A lone tyrosine stands out at this site, an aromatic side chain on a helix that also carries several acidic residues. The helix belongs to an iron-containing alcohol dehydrogenase from Clostridium butyricum, and the sequence shown may be only one domain of it. The binder is an antibody Fv, made of a VH and a VL chain. Structures and binding outcomes alike are computed here; nothing is measured in the laboratory.

Target sequence: MLQQVEIKKLSNHTKNLGKSIFIVASPNGIKRTQSVIEESFYDTEKKLVFEAFNGECSKKEIDRLRQNLRENVCDIVIGIGGGKIFDTVKAVAYYEGIPVVR

Starting design: VH: EVQLVESGGGLVQPGGSLRLSCAASGYTFTVGDIHWVRQAPGKGLEWIGGIRPKKGETIFSPKFKGRFTISADTSKNTAYLQMNSLRAEDTAVYYCARSLNTIALQYWGQGTLVTVSS VL: DIQMTQSPSSLSASVGDRVTITCRASSSSPDSYYHWYQQKPGKAPKLLIYSATLLQSGVPSRFSGSRSGTDFTLTISSLQPEDFATYYCQQGNHDTKLFTFGQGTKVEIK

Predicted complex (target, then binder):
Amino acid sequence: MLQQVEIKKLSNHTKNLGKSIFIVASPNGIKRTQSVIEESFYDTEKKLVFEAFNGECSKKEIDRLRQNLRENVCDIVIGIGGGKIFDTVKAVAYYEGIPVVR
Amino acid sequence: EVQLVESGGGLVQPGGSLRLSCAASGYTFTVGDIHWVRQAPGKGLEWIGGIRPKKGETIFSPKFKGRFTISADTSKNTAYLQMNSLRAEDTAVYYCARSLNTIALQYWGQGTLVTVSS
Amino acid sequence: DIQMTQSPSSLSASVGDRVTITCRASSSSPDSYYHWYQQKPGKAPKLLIYSATLLQSGVPSRFSGSRSGTDFTLTISSLQPEDFATYYCQQGNHDTKLFTFGQGTKVEIK
């Protein structure tokens, strides 16, 4: 269900969860972590979709992320960063009925 | 720092062969796909194909079947483009580039010019 | 296979102008990724925008990308002298590993 994991080992912690992964982080968090995350999943068949968090855990932001997730047909959500991001992706995963990883 | 350096370009006659090299450094070579992209003078970018060095798996744009092959030597951190039966239309700058899961070409070499002329 | 049709093929603009370049994908796929590149004469292309909307590190904030269905837009909010270049969109498919470039848009000084 909910896990905190080392970014370098994300593929190990998600290998049985889903094929299309929705990854939410702040704009700077994405810039900092994208290469490491892509390297972690390099030799898998999993699709990665990165989306920037707007900074506020709000109903509007949750709905925006849900729409993006649906357009990309993602089946697992990963949040990277602080508590606001985690709370937001937890709500997204709850409403969509899919796993969430932190 | 990730670096890609192409070499092996030059002047070749029609019907000739040429092997280009893409020397990679600054990352684990087996983590990342290497692609070849060419650009004829005054024209746009054209993807040729790529290789996953860990497994040696290659894939090509449908346009480039038969005359070009791609390989990699993981002991030398180098990918290769073997071009055979060259034609004048193959005159271009040839780039190598690295991608990961999103297929974005984040790192590019400087390019090497291949001229096919009598 | 997905074709990327880029428009316009060229445009002339002045420093300070808002510039918009569009790519249209021939079909949509949830397995596809969309990226934007800048290329100056004699140089390799440089990644600007990845995954349709995410700004690559080191790229000025005046560049942005957006998506509406199969239409992908690169916007330069206030054109600078160093932005006169050719811009390419790219589509790549995660499942097939195939990808294609748009034809390019040359942005020239007016």
């Amino acid at each position: 269900m909910l896990q905190q994991v080392e970014i370098k080992k994300l593929s190990n912690h998600t290998k049985n969860l889903g094929k299309s992964i929705f990854i939410v982080a702040s704009p700077n968090g994405i810039k900092r972590t994208q290469s490491v995350i892509e390297e972690s999943f390099y030799d898998t068949e999993k699709k990665l979709v990165f989306e920037a968090f707007n900074g506020e855990c709000s109903k509007k932001e949750i709905d925006r992320l849900r729409q993006n997730l649906r357009e990309n047909v993602c089946d697992i959500v990963i949040g990277i960063g602080g508590g606001k991001i985690f709370d937001t992706v937890k709500a997204v995963a709850y409403y969509e009925g899919i796993p969430v990883v932190r | 720092e990730v670096q890609l350096v192409e070499s092996g370009g030059g002047l070749v006659q029609p019907g000739g062969s040429l092997r280009l090299s893409c020397a990679a450094s600054g990352y684990t070579f087996t983590v990342g796909d290497i692609h070849w992209v060419r650009q004829a003078p005054g024209k746009g970018l054209e993807w040729i194909g790529g290789i996953r060095p860990k497994k040696g798996e290659t894939i090509f744009s449908p346009k480039f079947k038969g005359r070009f092959t791609i390989s990699a030597d993981t002991s030398k951190n180098t990918a290769y483009l073997q071009m055979n039966s060259l034609r004048a239309e193959d005159t271009a700058v040839y780039y190598c580039a690295r991608s990961l899961n999103t297929i974005a070409l984040q790192y590019w070499g400087q390019g090497t010019l291949v001229t096919v002329s009598s | 296979d997905i074709q990327m049709t880029q428009s316009p093929s060229s445009l002339s603009a002045s420093v300070g102008d808002r510039v918009t370049i569009t790519c249209r994908a021939s079909s949509s796929s949830p397995d596809s990724y969309y990226h934007w590149y800048q290329q100056k004469p004699g140089k390799a292309p440089k990644l600007l925008i990845y995954s349709a909307t995410l700004l690559q590190s080191g790229v000025p904030s005046r560049f942005s990308g957006s998506r509406s269905g199969t239409d992908f837009t690169l916007t330069i909010s206030s054109l600078q002298p160093e932005d006169f270049a050719t811009y390419y969109c790219q589509q790549g498919n995660h499942d097939t590993k195939l990808f294609t470039f748009g034809q390019g848009t040359k942005v020239e000084i007016k």

Residues are numbered sequentially along each chain shown, not by an antibody numbering scheme.

The tyrosine is target Y42. Around it lie the acidic residues E38, E39, D43 and E45, and beside them runs a strand containing K47, L48 and F50. In the starting model, VH covers the helix: V31, D33 and R52 pack on Y42, R98 pairs with E39, K54 pairs with D43, and N101 and T102 reach E38 and the strand. VL covers the strand and its flanking loops through P30, Y33, L54 and H94, while its Y50 reaches Q34. Each design below is compared with the running best, which at first is the starting design.

**Design 1: VH position 52**

The edit is R to Y at position 52 of VH, in CDR-H2. With this edit in place, predicted binding falls. In the running best, R52 hydrogen-bonds to target Y42 and packs on it. The model gives no reliable placement for the new tyrosine, so its contacts cannot be described. A likely cost is the loss of a positive charge close to acidic D43 and E45. The running best keeps R52.

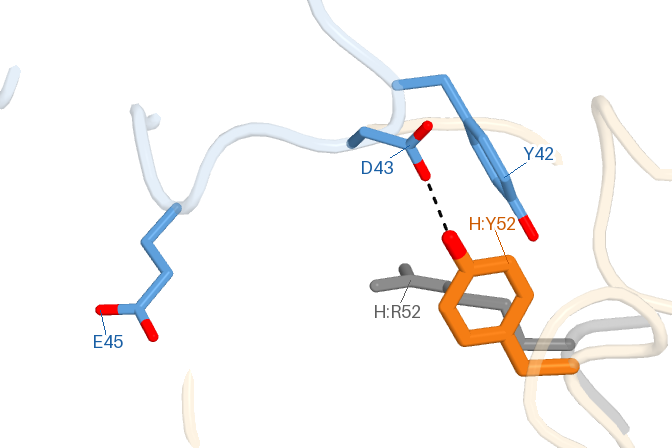
VH R to Y at position 52, with the old side chain in gray, the new one in orange and target residues Y42, D43 and E45 in blue. These views use one predicted model apiece and draw its polar contacts as dashes; a bond that most other predictions lack is treated as absent in the text.

**Design 2: VH positions 32 and 52, VL position 94**

Three edits arrive together: G to L at position 32 and R to M at position 52 in VH, and H to N at position 94 in VL. Judged against the running best, this variant's predicted hold on the target is much looser. Before the edits, G32 makes a backbone hydrogen bond to Y42, R52 bonds to and packs on Y42, and H94 packs along E45, K46 and K47. None of the three replacements is placed reliably. Leucine and methionine are both uncharged and nonpolar, which may suit this polar, acidic surface poorly, but the loss cannot be divided among the edits. None is kept.

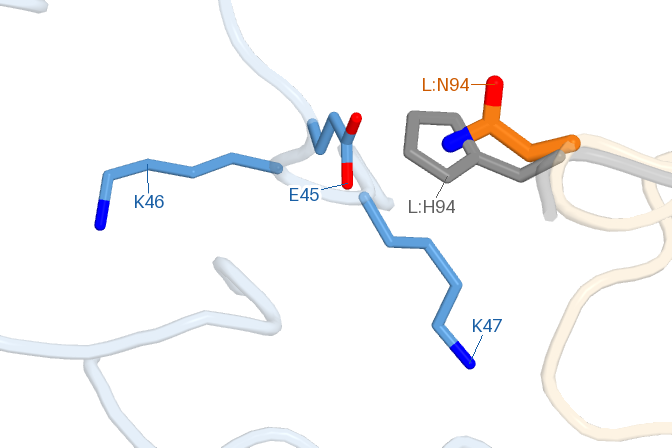
VL H to N at position 94, near target residues E45, K46 and K47.

**Design 3: VH position 52**

The edit is R to K at position 52 of VH. If the binder takes it on, its engagement with the target will likely be enhanced. R52 bonds to and packs on Y42; K52 instead forms a salt bridge with E45. K97 of VL also pairs with E45, while the backbone bond from VH G32 to Y42 disappears. The gain may come from placing positive charge against an acidic residue rather than against the tyrosine. K52 is carried forward.

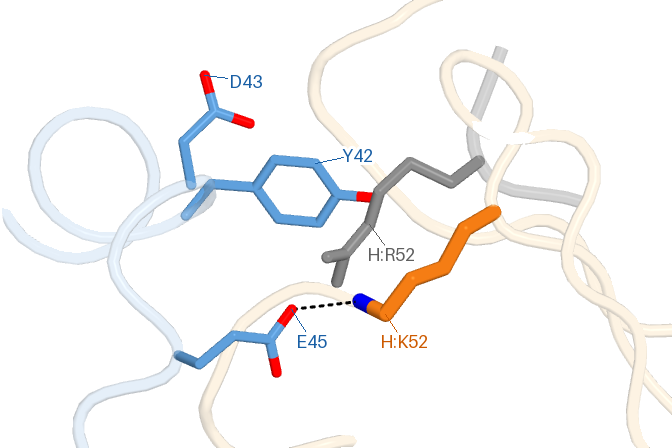
VH R to K at position 52, near target residues Y42, D43 and E45.

**Design 4: VL position 94**

The edit is H to F at position 94 of VL, in CDR-L3. The predicted binding outcome, with the running best as the point of comparison, is a wash. H94 uses its side chain to hydrogen-bond to the backbone of E45 and packs on K47. F94 gives up that bond but packs across E45, K46 and K47. Broader contact from a large aromatic ring may offset the lost polar one. H94 stays in the running best.

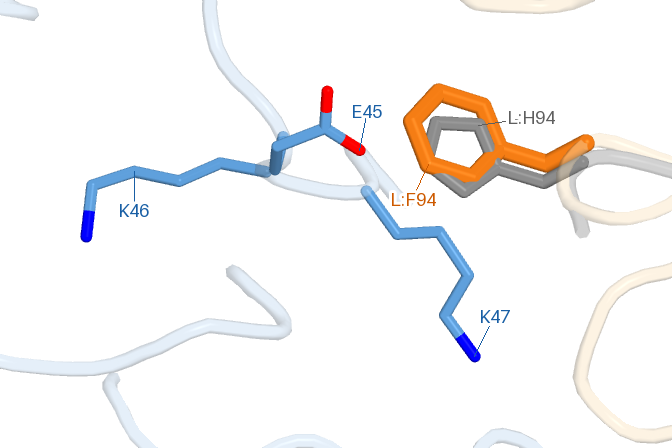
VL H to F at position 94, near target residues E45, K46 and K47.

**Design 5: VH position 32, VL position 53**

The edits are G to K at position 32 of VH, in CDR-H1, and T to L at position 53 of VL, in CDR-L2. With both in place, predicted binding falls sharply. G32 has only slight contact with Y42, whereas K32 bonds to S35 and packs on E39. Meanwhile R98 loses its salt bridge with E39, L100 loses its packing there, and D33 no longer packs on Y42. A second positive side chain may be competing with R98 for E39. On VL, L53 stays at the margin, near E51 and N68, and its share of the loss is unknown. Both edits are dropped.

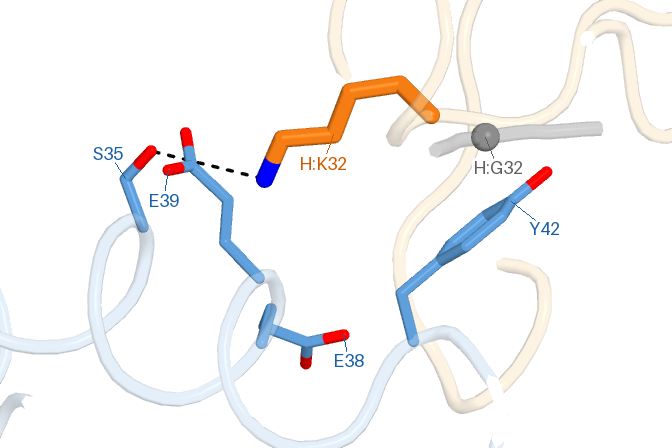
VH G to K at position 32, near target residues S35, E38, E39 and Y42.

**Design 6: VH position 52, VL position 53**

The edits are K to R at position 52 of VH and T to E at position 53 of VL. Judged against the running best, the pair's predicted hold on the target is looser. R52 swaps the salt bridge with E45 for a hydrogen bond to Y42 and packing on it, and the G32 backbone bond to Y42 returns. This restores the starting residue at position 52, which already ranks below lysine when that single change is compared. E53 adds a negative charge close to target E51, where repulsion may cost something more, though its own effect is not isolated. K52 and T53 remain.

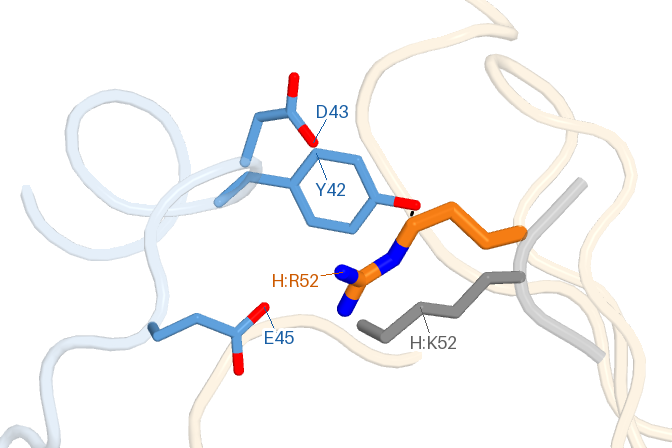
VH K to R at position 52, near target residues Y42, D43 and E45.

**Design 7: VH position 101, VL position 94**

The edits are N to I at position 101 of VH, in CDR-H3, and H to F at position 94 of VL. If the binder takes on both, its engagement with the target will likely be enhanced. N101 has a backbone bond to E38, a side-chain bond to the backbone of F41, and packing on F41 and L48. I101 keeps the backbone bond and packs on E38, F41, Y42 and L48. F94 again spreads over E45, K46 and K47. Since that VL edit alone leaves binding level, the gain points toward isoleucine, whose nonpolar side chain may suit F41 and L48, although the two edits may also work together. Both are carried forward.

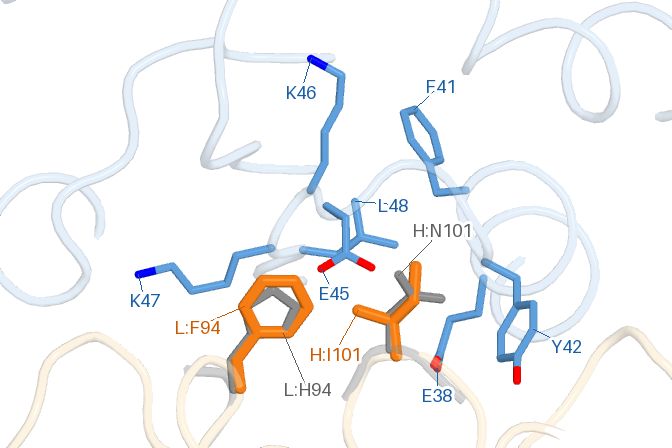
VH N to I at position 101 and VL H to F at position 94, near target residues E38, F41, Y42, E45, K46, K47 and L48.

**Design 8: VH positions 32 and 52, VL position 33**

The edits are G to S at position 32 and K to N at position 52 in VH, and Y to F at position 33 in VL, in CDR-L1. The predicted outcome, set against the running best, is a loss. S32 gains a backbone bond to Y42, and N52 gains a hydrogen bond to Y42 where K52 has only slight contact. F33 loses the bond to the backbone of L48 and packs on K47 and V49 instead. Elsewhere, T102 loses its backbone bond to E38 and its packing there. Replacing lysine with neutral asparagine may weaken the attraction to the acidic surface, but no edit is isolated. All three are dropped.

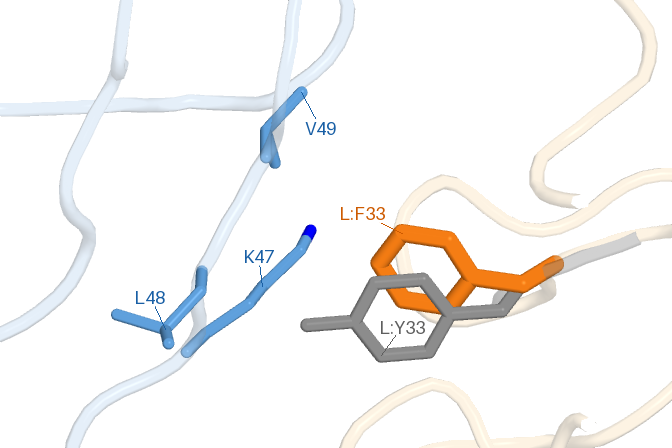
VL Y to F at position 33, near target residues K47, L48 and V49.

**Design 9: VH positions 53 and 101**

The edits are P to S at position 53 and I to N at position 101, both in VH. With them in place, predicted binding falls. Position 53 has only slight contact with Y42 before and after. N101 keeps the backbone bond to E38 and regains a side-chain bond to the backbone of F41, but loses the packing on E38 and Y42. The polar side chain may fill this partly nonpolar pocket less well than isoleucine. A contribution from serine cannot be excluded. P53 and I101 stay.

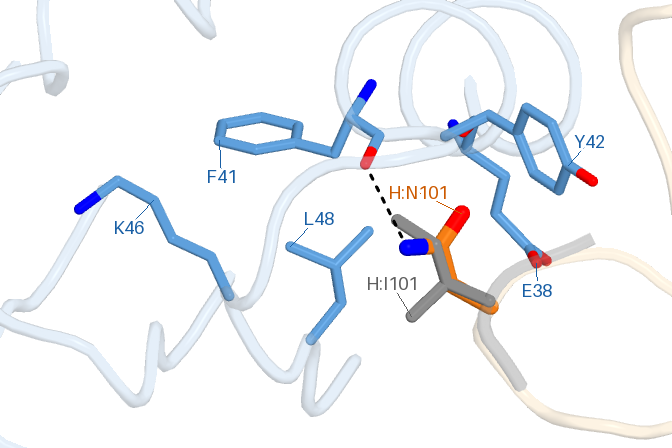
VH I to N at position 101, near target residues E38, F41, Y42, K46 and L48.

**Design 10: VL position 53**

The edit is T to M at position 53 of VL. Judged against the running best, the variant's predicted hold is neither firmer nor looser. Neither side chain keeps a steady contact with the target, so a level result is unsurprising: a longer nonpolar side chain has little to act on here. T53 stays.

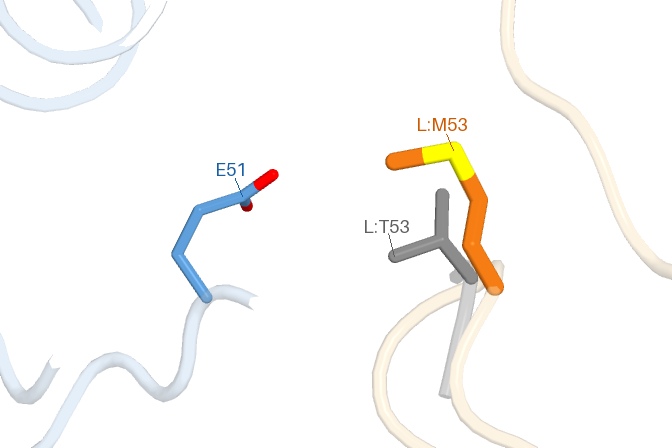
VL T to M at position 53, near target residue E51.

**Design 11: VH position 102, VL position 95**

The edits are T to V at position 102 of VH, in CDR-H3, and D to R at position 95 of VL, in CDR-L3. If the binder takes on both, its engagement with the target will likely be preserved. V102 loses the side-chain bond to E38 but keeps the backbone bond and the packing on E38 and F50. R95 gains a bond to the backbone of E45, where D95 has no steady contact. Valine's nonpolar side chain may suit F50 well enough to offset the lost bond, though the paired edit could mask a change. Neither edit is kept.

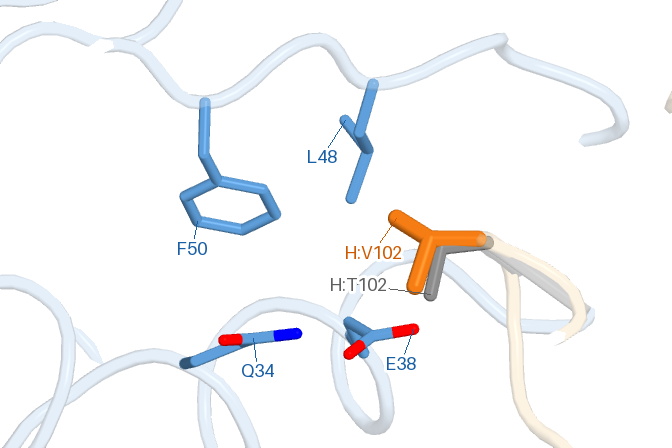
VH T to V at position 102, near target residues Q34, E38, L48 and F50.

**Design 12: VH positions 32 and 101**

The edits are G to S at position 32 and I to N at position 101, both in VH. The predicted outcome against the running best is a large loss. S32 touches Y42 as slightly as glycine does. N101 keeps its backbone bond to E38 and gains side-chain bonds to the backbone of K46 and L48, but no longer packs on F41 or Y42. L100 also loses its packing on E39, while K55 gains a salt bridge with D43. The new polar bonds may not repay the lost nonpolar contact, but the contacts do not account for the size of the drop. G32 and I101 stay.

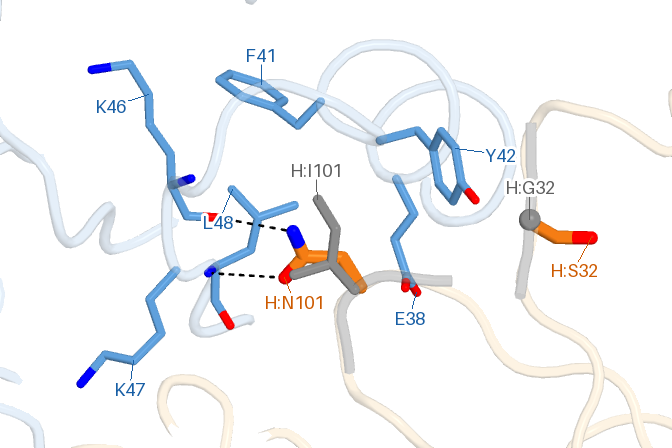
VH I to N at position 101 and G to S at position 32, near target residues E38, F41, Y42, K46, K47 and L48.

**Design 13: VL position 33**

The edit is Y to F at position 33 of VL. With it in place, predicted binding stays level. Y33 bonds to the backbone of L48 and packs on L48; F33 loses the bond but packs on K47, L48 and V49. The aromatic ring, common to both residues, may matter more than the hydroxyl. By itself, then, this edit does not account for the loss in Design 8. Y33 stays.

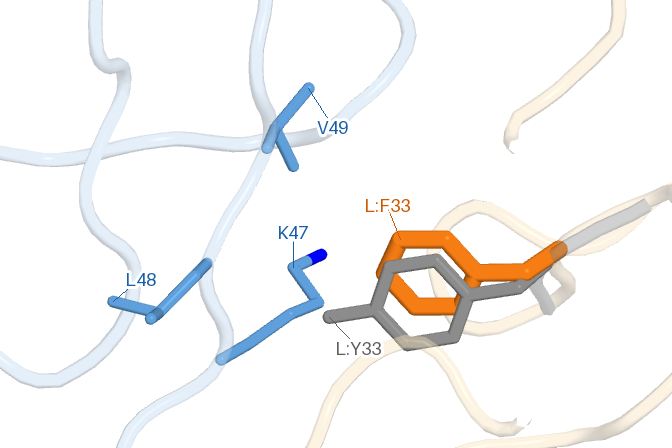
VL Y to F at position 33, near target residues K47, L48 and V49.

**Design 14: VH position 102, VL position 99**

The edits are T to V at position 102 of VH and F to I at position 99 of VL, in CDR-L3. Judged against the running best, the pair's predicted hold on the target is firmer. V102 again loses the side-chain bond to E38 while keeping its backbone bond and its packing on E38 and F50. Position 99 has no steady target contact with either residue, and VL Y50 gains a bond to Q34. These contacts do not clearly explain the gain, and the credit cannot be assigned to one edit. Both are carried forward.

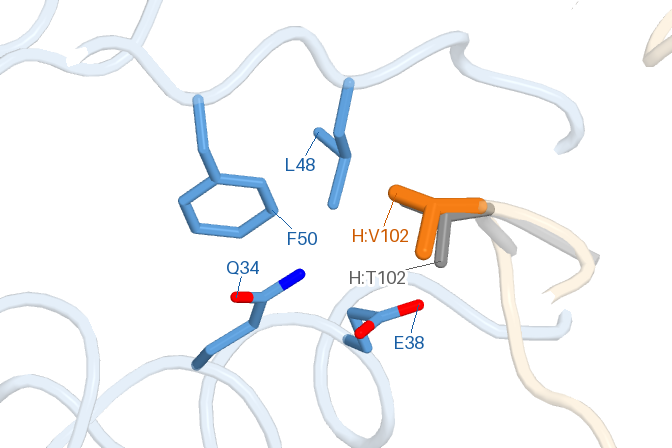
VH T to V at position 102, near target residues Q34, E38, L48 and F50.

**Design 15: VH positions 33 and 101, VL position 50**

The edits are D to M at position 33, in CDR-H1, and I to V at position 101 in VH, and Y to T at position 50 in VL. If the binder takes on all three, its engagement with the target will likely be enhanced. M33 gives up D33's bonds to Y42 and most of its contact. V101 keeps the backbone bond to E38 and packs on E38, Y42 and L48, losing only F41. T50 loses the bond to Q34. In exchange, K54 pairs with D43 and Q106 bonds to S35. Removing the negative charge of D33 from an acidic surface may help, but the three effects are not separated. All are carried forward.

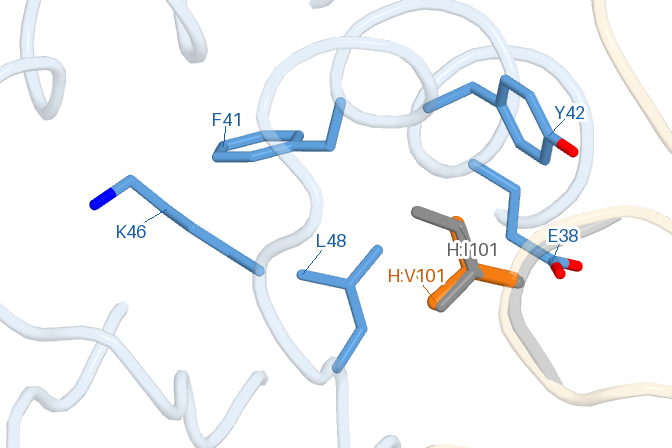
VH I to V at position 101, near target residues E38, F41, Y42, K46 and L48.

**Design 16: VH position 101, VL position 31**

The edits are V to M at position 101 of VH and D to Y at position 31 of VL, in CDR-L1. The predicted outcome against the running best is a loss. M101 keeps all of V101's contacts and adds packing on F41. D31, however, has a salt bridge with K47, and Y31 only grazes that lysine. The lost charge pairing may outweigh the extra packing, although methionine's own effect is not isolated. V101 and D31 stay.

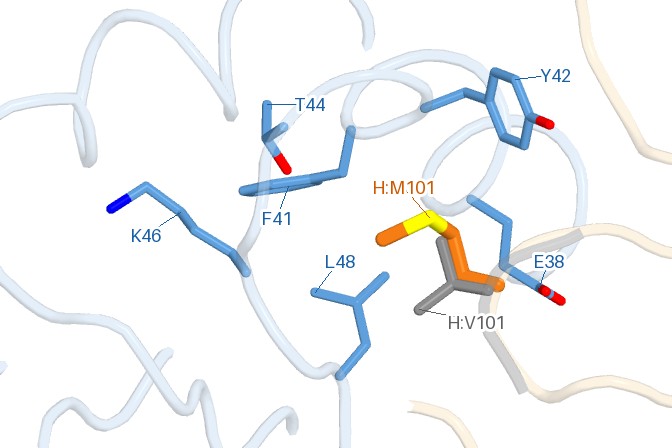
VH V to M at position 101, near target residues E38, F41, Y42, T44, K46 and L48.

**Design 17: VH position 102, VL position 30**

The edits are V to P at position 102 of VH and P to E at position 30 of VL. With both in place, predicted binding falls sharply. V102 has a backbone bond to E38 and packs on E38 and F50; P30 has a backbone bond to K47 and packs on N72 and V73. Neither replacement is placed reliably. Rigid proline may disturb the CDR-H3 loop, but the loss cannot be divided between the edits. V102 and P30 stay.

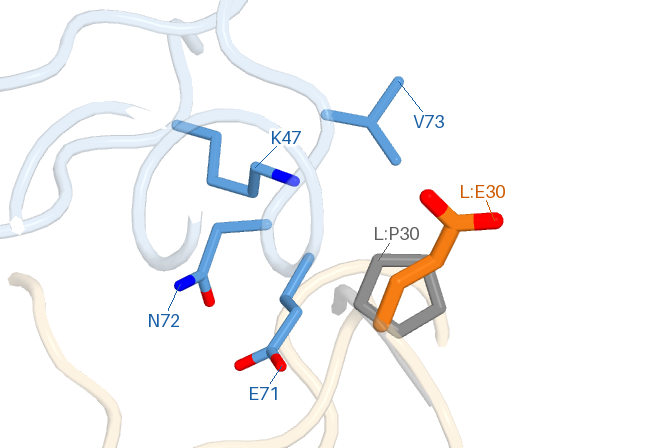
VL P to E at position 30, with the variant laid onto the earlier design's pose, near target residues K47, E71, N72 and V73.

**The overall best**

Design 15 is the overall best, and its predicted binding is far better than that of the starting design. It carries D33M, R52K, N101V and T102V in VH, and Y50T, H94F and F99I in VL.

Final design: VH: EVQLVESGGGLVQPGGSLRLSCAASGYTFTVGMIHWVRQAPGKGLEWIGGIKPKKGETIFSPKFKGRFTISADTSKNTAYLQMNSLRAEDTAVYYCARSLVVIALQYWGQGTLVTVSS VL: DIQMTQSPSSLSASVGDRVTITCRASSSSPDSYYHWYQQKPGKAPKLLITSATLLQSGVPSRFSGSRSGTDFTLTISSLQPEDFATYYCQQGNFDTKLITFGQGTKVEIK

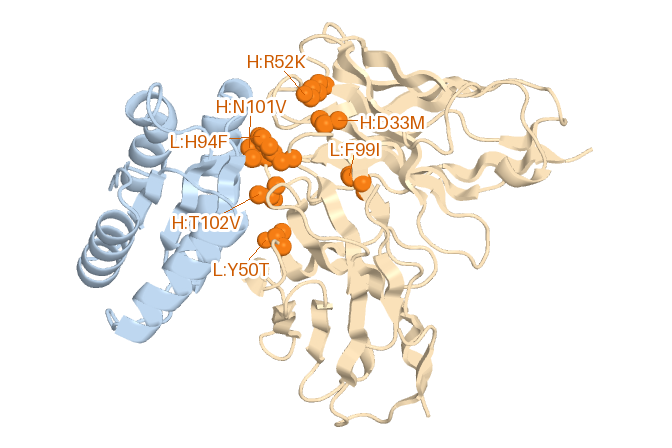
The whole final complex, with the target in pale blue, the binder in pale orange and the side chains that differ from the start as orange spheres.

**What this target wants from a binder**

The predictions favor a VH that brings positive charge to the acidic helix and a compact nonpolar CDR-H3 tip to the neighboring strand. R98 pairs with E39 and K54 with D43 in the final model. At position 52, lysine ranks above arginine and tyrosine in single comparisons; asparagine appears only in a losing group. At position 101, isoleucine and valine both sit in improved designs, while asparagine returns only in weaker ones and methionine falls alongside a VL edit. Valine at position 102 is level in one pair and better in another, so its own benefit is uncertain; proline there appears only in a large loss. Position 32 is best left as glycine, since leucine, lysine and serine all occur in losing designs, though never alone.

On VL, the predictions favor an aromatic residue at position 33, where tyrosine and phenylalanine rank alike. Position 94 accepts histidine or phenylalanine equally when tested alone. D31 is worth keeping for its pairing with K47, and P30 for its contacts with K47, N72 and V73, though both are tested only in pairs. Position 53 offers little: methionine changes nothing, and leucine and glutamate appear only in losing pairs. The benefits of M33 in VH and of T50 and I99 in VL remain shared with their companion edits. What to avoid, above all, is giving up positive charge near the acidic helix, or trading nonpolar packing at VH position 101 for polar bonds.